# Substitutions in an antibody Fv directed at peptidoglycan recognition protein 1

The target is peptidoglycan recognition protein 1 from Euacanthomorphacea.

Target sequence: MDQKVNVVSRQQWGAADPKKKETLKSPAGKVVIHHTALPSCTGLAECKTRIASIQRGHMKERGFDDIGYNFLVGGDGTVYEGRGWGVVGAHAKGHNSDSLGIAFMGNFNNEAPSKEAIQSVKGLLQSGVSQSFIAPKFGLFGHRDLGKTECPGEKLYAAIQQLK

Starting Fv, with heavy (HC) and light (LC) chains each numbered sequentially: VH: EVQLVQSGAEVKKPGSSVKVSCKASGGNSDLGKISWVRQAPGQGLEWMGVIAPAYGYTNYAQKFQGRVTITADESTSTAYMELSSLRSEDTAVYYCARIQLTYNGSGYFAYWGQGTLVTVSS VL: NFMLTQPHSVSESPGKTVTISCTRSSGSILRPYVQWYQQRPGSAPTTVIYDDDKRPSGVPDRFSGSIDSSSNSASLTISGLKTEDEADYYCQSFYNGIFGSVFGGGTKLTVL

Predicted structure:
């Protein structure tokens, strides 16, 4: 199914330019689901401010070249371009060179993700496979499957089965 | 080398408020993430909350929610902790501490202020 | 959230080995990394172990950290005990990423 997903571009949310970019060598074999562990956002203005803050924190404190995630999704289902398609992220140590990182904006230990966010990510993954940015037989993981972390939070981790 | 220098000791009456400052100086004086940790006499360390100015975010331990306010002024590299409605059991040494981020995406409290004794008595 | 439970005190002779436990009350000890801090009287804490088993620069290799998933606990082991190791020791883990923190109750180490 070819579902069109509206993605708010880096320019639209006011991203700082990356320090450098590294291109994935092949379609991503893994998709890794994260939460930001920050408060949720649902509207465009609130989420743009949140993403800009995340990028600043990642670049300033972690020394990352850019926001670490490839894409982010807000509570209303709007998808935001992080590093985008085909770029190596900084989101799952040891796995960045063969994966895409998608972050749900919020803390999902005790709250479930919205239906809109889940559906938007489902469409994003279908689009990524169709465009050959994601391998057709990709593995879907929560961050906790690949690292020593509670991320993406218990409720989101339970919900990622809906993205298959 | 970064140092965290806190404001001096205070004596307060029950029901009042106290505001303790924590200034980062030397080396990399960026605040990063600053936590406040207190220690009552003869007791252990108790985490109170954190401010992450780059993220525009604060988080408080549930015990202190509603009584503690943590703020920062990035232009002076100073964090503040204000505790209101003071009681005698709030008598403690109050520390600020900055998280050092680790390669594994975690952290630890690498830098600590010298501590500020707050005594609450009538 | 969870609690981290430590023994109140431990003691051992110089040259010997001591192990201080840190048991997590709920959730897995394997999810977050565990840190250990040393605090001498009148001083701020200093880090002896981070990320379960890593030492900051300047911490001697006789300090080591480990995790035991079967008992849901972390341990700090100090071998070749010296009198300067006499201090309070705290374990710590984060929650909500690194935006929340819990300390263990602390352990007083006496070197006899």
């Amino acid at each position: 199914m070819d579902q069109k997903v509206n993605v708010v571009s880096r320019q639209q949310w006011g991203a700082a330019d990356p320090k450098k970019k590294e291109t994935l060598k092949s379609p991503a074999g893994k998709v890794v689901i994260h939460h930001t562990a920050l408060p949720s956002c649902t509207g465009l203005a609130e989420c743009k401010t949140r993403i800009a803050s995340i990028q600043r924190g990642h670049m300033k404190e972690r020394g990352f070249d850019d926001i670490g995630y490839n894409f982010l999704v807000g509570g209303d289902g709007t998808v935001y371009e992080g590093r985008g398609w085909g770029v190596v992220g900084a989101h799952a140590k040891g796995h960045n060179s063969d994966s895409l990182g998608i972050a749900f904006m919020g803390n999902f230990n005790n709250e479930a993700p919205s239906k809109e966010a889940i559906q938007s990510v489902k469409g994003l993954l279908q689009s990524g496979v169709s465009q050959s940015f994601i391998a057709p037989k990709f593995g879907l993981f929560g961050h906790r499957d690949l690292g020593k972390t509670e991320c993406p939070g218990e409720k989101l981790y339970a919900a990622i089965q809906q993205l298959k | 080398e970064v140092q965290l220098v806190q404001s001096g000791a205070e004596v307060k009456k029950p029901g009042s408020s106290v505001k303790v400052s924590c200034k980062a100086s030397g080396g990399n004086s960026d605040l990063g993430k600053i936590s406040w940790v207190r220690q009552a006499p003869g007791q252990g360390l108790e985490w109170m909350g954190v401010i992450a100015p780059a993220y525009g975010y604060t988080n408080y331990a549930q015990k202190f929610q509603g009584r503690v306010t943590i703020t920062a002024d990035e232009s002076t590299s100073t964090a503040y902790m204000e505790l209101s409605s003071l009681r005698s059991e709030d008598t403690a040494v109050y520390y600020c501490a900055r998280i050092q981020l680790t390669y594994n995406g975690s952290g630890y409290f690498a830098y600590w202020g010298q501590g500020t004794l707050v005594t609450v008595s009538s | 959230n969870f609690m981290l439970t430590q023994p109140h005190s431990v003691s051992e002779s110089p040259g010997k080995t001591v192990t201080i436990s840190c048991t997590r009350s709920s959730g897995s000890i394997l999810r977050p990394y565990v840190q250990w801090y040393q605090q001498r009287p009148g001083s701020a804490p200093t880090t002896v172990i981070y990320d379960d088993d890593k030492r900051p620069s300047g911490v001697p290799d006789r300090f080591s950290g480990s995790i035991d998933s079967s008992s849901n606990s972390a341990s700090l082991t100090i071998s070749g005990l010296k009198t300067e190791d006499e201090a309070d020791y705290y374990c710590q883990s984060f929650y909500n990423g690194i935006f929340g923190s819990v300390f263990g109750g602390g352990t007083k180490l006496t070197v006899l």

All structures and binding effects described here are computed predictions, and none has been measured.

## 1. HC Asp30Ser and HC Gly105Asp

With HC Asp30Ser and HC Gly105Asp, predicted affinity is lower than for the starting design, which remains the reference. In CDR-H1, serine gives up the salt bridge to target Lys60. In CDR-H3, the new aspartate hydrogen-bonds to target His143, and neighbouring HC Asn104 moves its hydrogen bond from target Lys93 to that same histidine. The new bonds apparently fail to repay the losses, although neither substitution can be blamed alone.

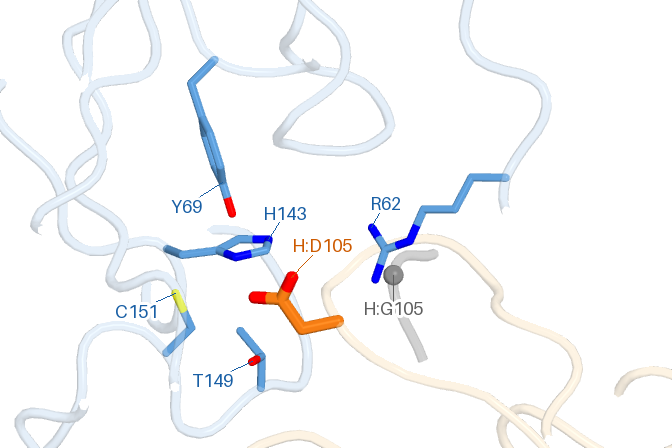
HC Gly105Asp near target Arg62, Tyr69 and His143, with the old residue overlaid in gray, the new one in orange and target residues in blue. Here and below, any dashes link polar atoms that lie close in one sampled model; only those that persist from model to model count as bonds in the text.

## 2. HC Tyr103Glu

HC Tyr103Glu, in CDR-H3, gives higher predicted affinity and becomes part of the reference. Tyrosine rests against target Lys93, whereas glutamate forms a salt bridge with it. A complementary charge plausibly suits this loop lysine better than an aromatic ring does. Elsewhere, HC Ala54 gains contact with target Glu61, and LC Ile29 loses a backbone hydrogen bond to target Lys148.

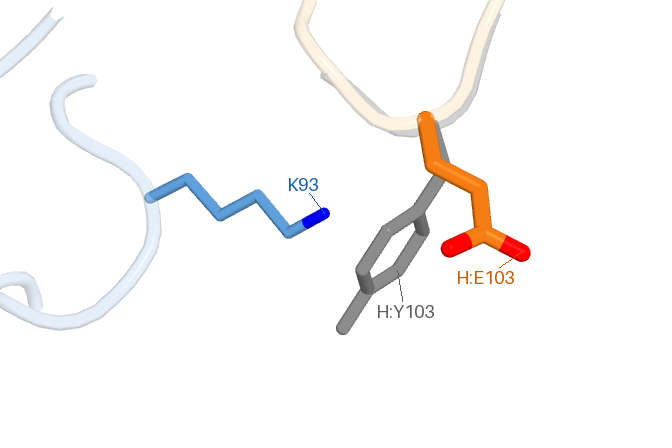
HC Tyr103Glu beside target Lys93.

## 3. LC Leu30Ile and LC Asn96Tyr

The variant carrying LC Leu30Ile and LC Asn96Tyr is far less likely to bind, by the model, and is set aside. In the reference, LC Leu30 in CDR-L1 only grazes target Lys148, while LC Asn96 in CDR-L3 hydrogen-bonds to target Asn107 and Asn109. The variant cannot be placed reliably on the target, so its contacts are unknown. A bulky ring may not fit against these asparagines, but an effect of the branched isoleucine on its own loop cannot be excluded.

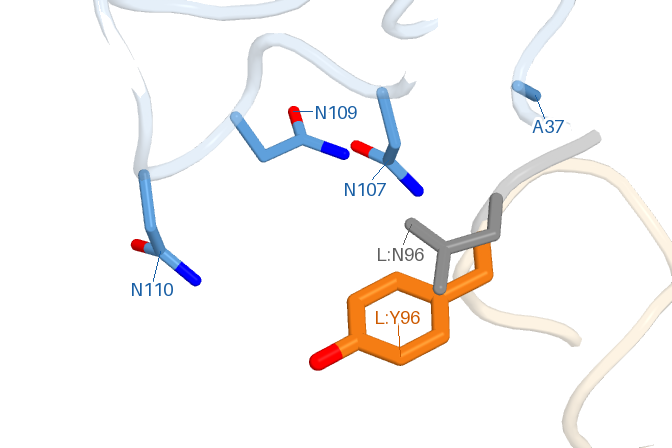
LC Asn96Tyr with target Ala37, Asn107, Asn109 and Asn110.

## 4. HC Glu103Ser

HC Glu103Ser leaves predicted affinity about the same, and the reference keeps glutamate. Serine replaces the salt bridge to target Lys93 with a hydrogen bond. Since a neutral hydroxyl serves about as well as a carboxylate, the earlier gain over tyrosine probably reflects a smaller polar partner for the lysine more than charge itself.

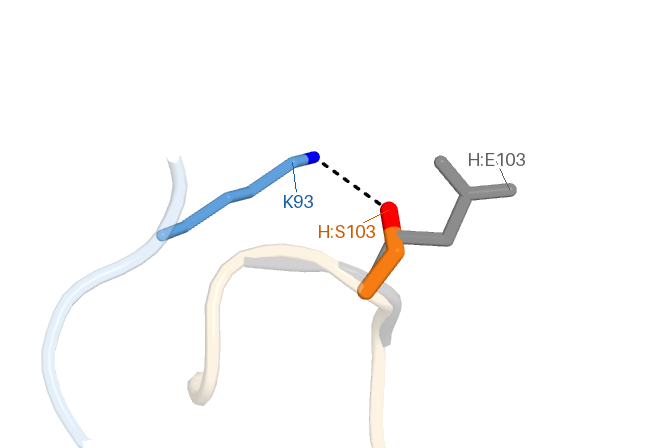
HC Glu103Ser beside target Lys93.

## 5. HC Leu101Glu and HC Glu103Asp

Together, HC Leu101Glu and HC Glu103Asp make little difference to predicted affinity, and neither is retained. HC Leu101, in CDR-H3, lies against Glu61 and Arg62 on a target helix. Glutamate there forms a salt bridge with the arginine but also approaches the like charge of target Glu61, so attraction and repulsion may cancel. The shorter HC Asp103 still reaches target Lys93 and preserves that salt bridge.

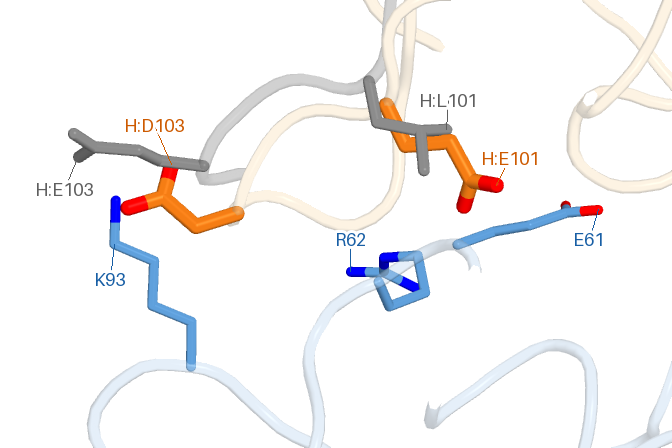
HC Leu101Glu and HC Glu103Asp with target Glu61, Arg62 and Lys93.

## 6. HC Ala54Leu and HC Leu101Ile

Combining HC Ala54Leu with HC Leu101Ile raises predicted affinity, and both are carried forward. In CDR-H2, leucine keeps the backbone hydrogen bond to target Arg56 and extends the packing from target Glu61 alone to Arg56, Gly57 and Lys60 as well. HC Ile101 touches the same residues as its predecessor, while framework HC Glu74 loses its salt bridge to target Lys60.

Fuller coverage of the helix is a reasonable explanation, because glycine leaves room and the long charged side chains offer nonpolar stems. The pairing does not, however, isolate the contribution of either substitution.

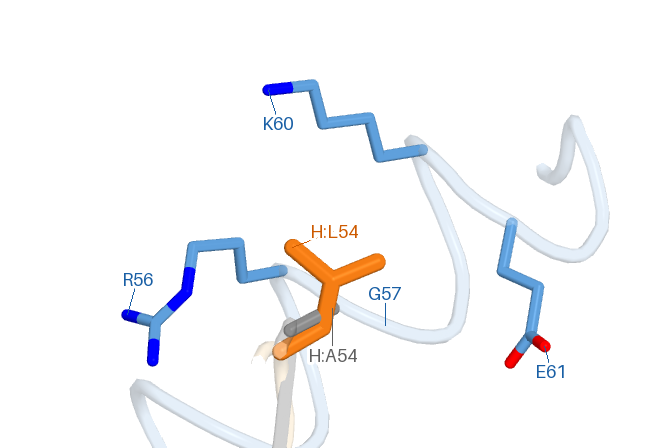
HC Ala54Leu with target Arg56, Gly57, Lys60 and Glu61.

## 7. LC Arg31His and LC Asp52Trp

For LC Arg31His with LC Asp52Trp, predicted affinity is much lower, and the reference stands. Histidine in CDR-L1 removes a close approach of positive charges at target Arg144 and hydrogen-bonds to the backbone of target Thr149. Tryptophan in CDR-L2 lies against target Lys148 but cannot reproduce the aspartate's salt bridge. HC Leu54 and HC Tyr55 also lose contact with target Gly57. The missing charge pair and altered helix packing may outweigh any relief of repulsion, though the two substitutions cannot be separated.

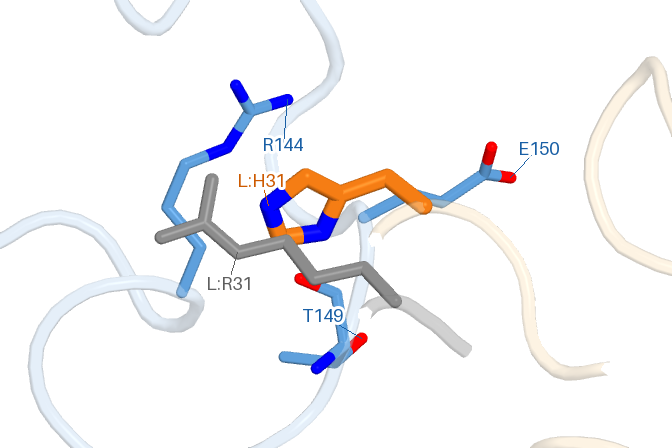
LC Arg31His with target Arg144, Thr149 and Glu150.

## 8. HC Lys33Ile

HC Lys33Ile makes the Fv less likely to bind, by the model, so lysine stays. This CDR-H1 lysine both packs against target Glu61 and forms a salt bridge with it, whereas the shorter, uncharged isoleucine scarcely reaches it. HC Leu54 also loses its contacts with target Arg56. As a single substitution, this variant shows that the position matters, most likely because it supplies a counter-charge to the helix glutamate.

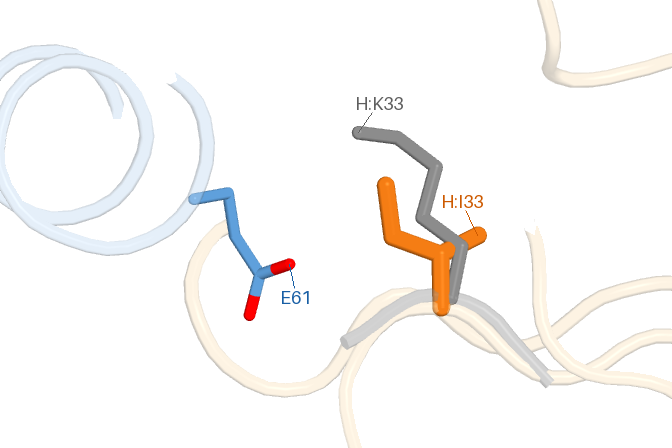
HC Lys33Ile beside target Glu61.

## 9. LC Asn96Ser

After LC Asn96Ser, predicted affinity is essentially unchanged, as is the reference. Serine keeps the hydrogen bond to target Asn107 but loses the one to target Asn109 and the backbone bond to target Glu150. LC Pro32 meanwhile settles against that glutamate. The asparagine's full set of bonds therefore appears dispensable.

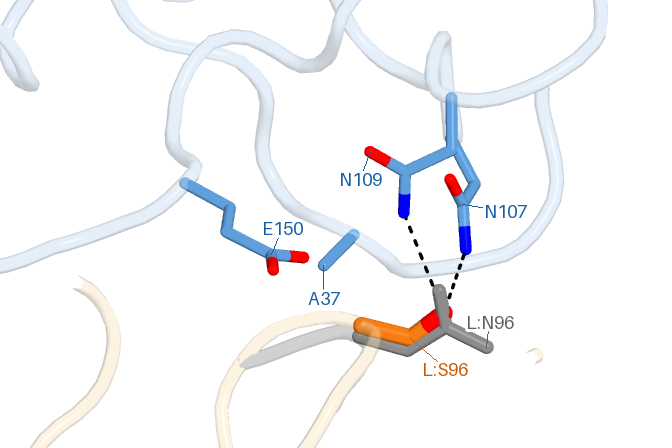
LC Asn96Ser with target Ala37, Asn107, Asn109 and Glu150.

## 10. LC Leu30Gly and LC Asn96Gly

A variant with LC Leu30Gly and LC Asn96Gly is about as likely to bind as the reference, by the model, and is not adopted. LC position 30 remains marginal to target Lys148, and LC Gly96 only brushes the target asparagines. LC Arg31 rearranges to hydrogen-bond with the backbone of target Arg144 and Gly147, which may compensate. Both side chains can evidently be removed, suggesting that variant 3 suffers from the shape or bulk it introduces more than from lost contacts.

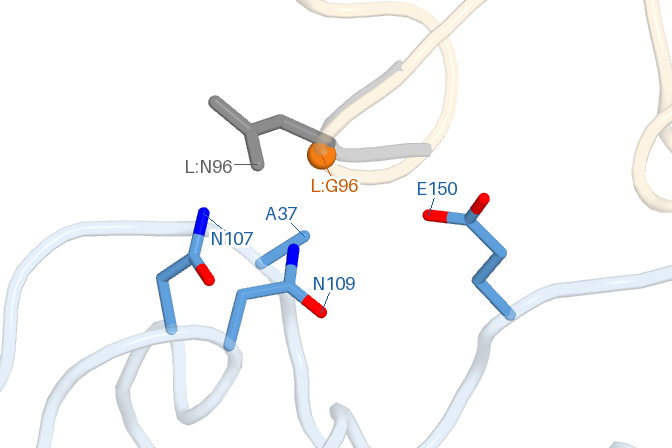
LC Asn96Gly with target Ala37, Asn107, Asn109 and Glu150.

## 11. HC Gly32Phe and LC Pro32Asn

HC Gly32Phe and LC Pro32Asn together yield higher predicted affinity, and this variant becomes the reference. Both original residues make only glancing contact. Phenylalanine in CDR-H1 now lies across target Lys60 and Glu61, while asparagine in CDR-L1 packs against target Glu150 and hydrogen-bonds to it. Adjacent LC Arg31 gains hydrogen bonds to the backbone of target Arg144 and Thr149, perhaps because removing proline lets the loop adjust. The added helix packing, the new polar contacts or both could account for the gain.

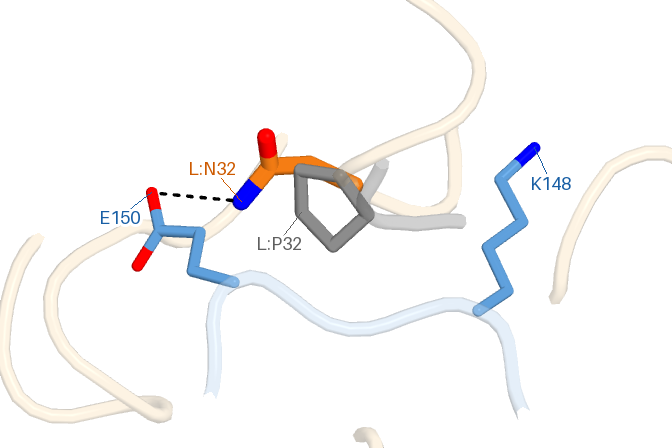
LC Pro32Asn with target Lys148 and Glu150.

## 12. LC Leu30Gly and LC Asn96Gly

Applied to the updated reference, LC Leu30Gly and LC Asn96Gly again leave predicted affinity level and are not kept. Contact between LC position 30 and target Lys148 stays slight. LC Gly96 lacks the bonds to target Asn107 and Asn109 but retains the backbone bond to target Glu150. Such side-chain bonds may bring little net benefit because they replace similar bonds to water.

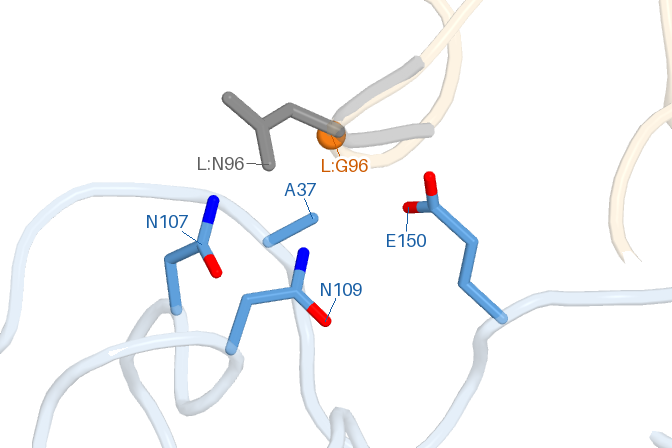
LC Asn96Gly among target Ala37, Asn107, Asn109 and Glu150.

## 13. HC Tyr55Arg and LC Tyr95Phe

When HC Tyr55Arg accompanies LC Tyr95Phe, predicted affinity falls sharply, and both tyrosines stay. In the reference, HC Tyr55 in CDR-H2 covers a nonpolar patch formed by target Leu38, Ile54 and Gly57, whereas LC Tyr95 in CDR-L3 hardly meets target Glu150. The model finds no dependable bound arrangement for the variant. Placing a charge on the nonpolar patch is the more obvious liability, but that inference rests on the reference contacts alone.

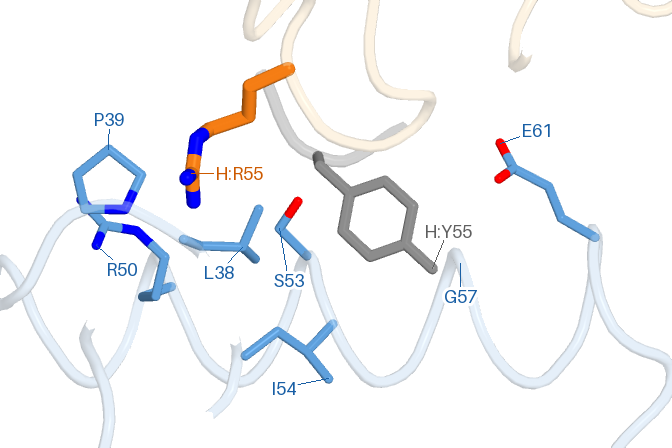
HC Tyr55Arg with target residues including Leu38, Pro39, Ile54 and Gly57.

## 14. HC Ile101Thr and LC Ile29Val

HC Ile101Thr with LC Ile29Val has no clear effect on predicted affinity, and the reference is retained. Threonine, branched like isoleucine, still rests against target Glu61 and Arg62. In CDR-L1, valine preserves the backbone hydrogen bond to target Lys148. Both smaller residues seem sufficient for the contacts these positions make.

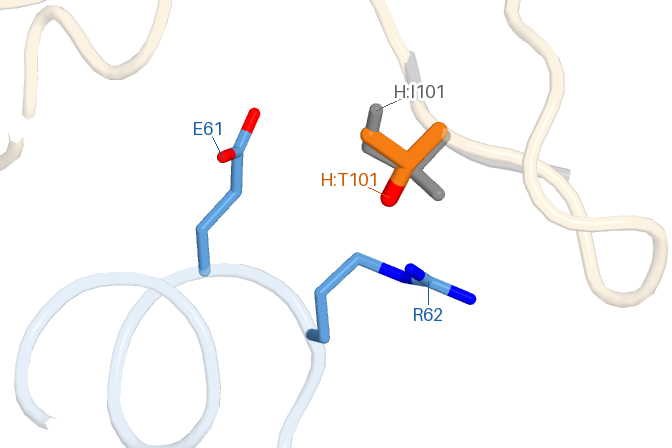
HC Ile101Thr with target Glu61 and Arg62.

## 15. HC Phe32Gly and HC Asn104Asp

With HC Phe32Gly and HC Asn104Asp, predicted affinity is comparable to that of the reference, which stays in place. Glycine gives up the ring's packing against target Lys60 and Glu61, although HC Lys33 gains packing against the latter. Aspartate turns the hydrogen bond to target Lys93 into a salt bridge. Either these gains offset the loss, or the phenylalanine contributes little and variant 11 owes more to LC Asn32.

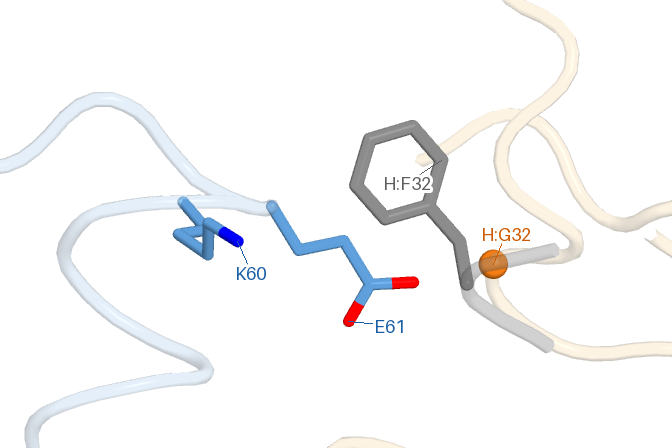
HC Phe32Gly with target Lys60 and Glu61.

## 16. HC Lys33Ile and HC Asn104Glu

The combination of HC Lys33Ile and HC Asn104Glu is less likely to bind, by the model, and is dropped. Glutamate forms a salt bridge with target Lys93, but isoleucine forfeits the one with target Glu61, and HC Leu54 and HC Tyr55 lose their packing against target Gly57. Read alongside variant 8, this suggests that an extra charge pair elsewhere does not replace the lysine's hold on the helix.

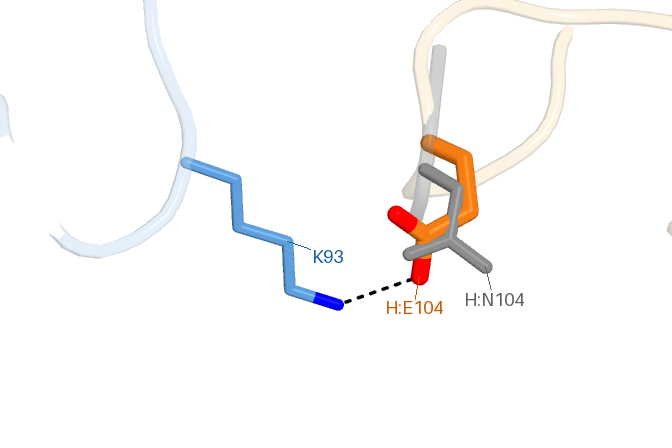
HC Asn104Glu beside target Lys93.

## 17. HC Tyr57Phe

HC Tyr57Phe, in CDR-H2, leaves predicted affinity much as it is and does not enter the reference. Either ring lies against target Leu38 and Pro39. The contact appears to be nonpolar, with little role for the tyrosine hydroxyl.

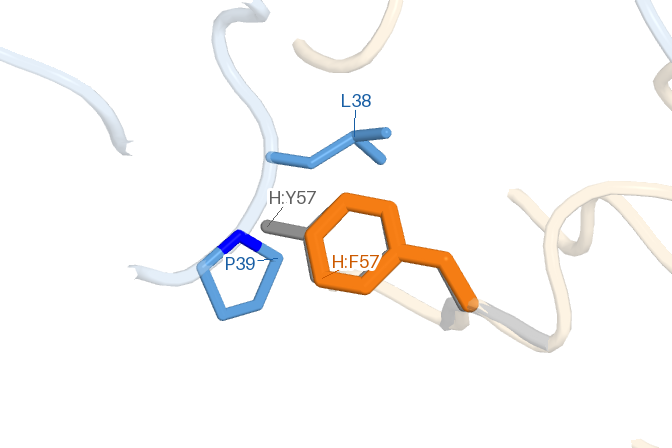
HC Tyr57Phe with target Leu38 and Pro39.

## The final design and the preferences of the target

The best design overall is variant 11, which carries HC Gly32Phe, HC Ala54Leu, HC Leu101Ile, HC Tyr103Glu and LC Pro32Asn. Its predicted affinity is far higher than that of the starting Fv, and its interface is modelled with confidence.

Final sequence: VH: EVQLVQSGAEVKKPGSSVKVSCKASGGNSDLFKISWVRQAPGQGLEWMGVIAPLYGYTNYAQKFQGRVTITADESTSTAYMELSSLRSEDTAVYYCARIQITENGSGYFAYWGQGTLVTVSS VL: NFMLTQPHSVSESPGKTVTISCTRSSGSILRNYVQWYQQRPGSAPTTVIYDDDKRPSGVPDRFSGSIDSSSNSASLTISGLKTEDEADYYCQSFYNGIFGSVFGGGTKLTVL

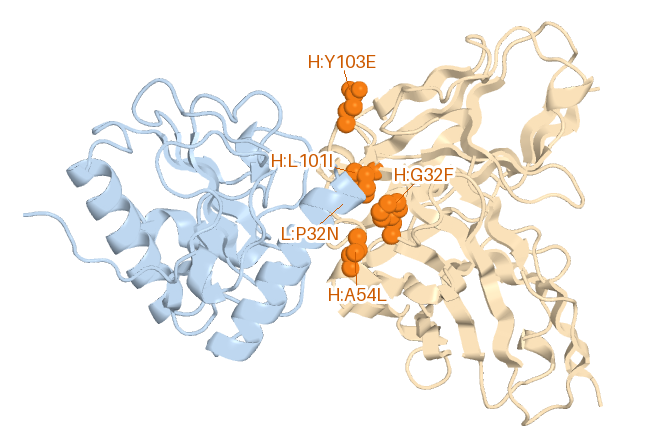
The final complex, with the target in pale blue, the binder in pale orange and side chains that differ from the start as orange spheres.

Along the target helix, the predictions favour a positive charge at HC 33, opposite target Glu61, with packing around it. Leucine at HC 54 and isoleucine at HC 101 are favoured as a pair, although HC 101 also tolerates polar residues. Phenylalanine at HC 32 adds contact of uncertain individual value. Aromatic rings at HC 55 and HC 57 suit the adjoining nonpolar surface around target Leu38.

At the target's other loops, the predictions favour polar partners. Target Lys93 accepts glutamate, aspartate or serine at HC 103, with asparagine or aspartate at HC 104. The best design pairs target Lys148 with LC Asp52, target Glu150 with LC Asn32, and the nearby target backbone with LC Arg31. Asparagine, serine and glycine all serve at LC 96.

The predictions argue most directly against isoleucine in place of HC Lys33 and against tyrosine at HC 103. The largest predicted losses come from paired substitutions, so the remaining cautions are inferences: avoid a charged residue at HC 55, a large ring at LC 96 and a bulky neutral replacement for LC Asp52.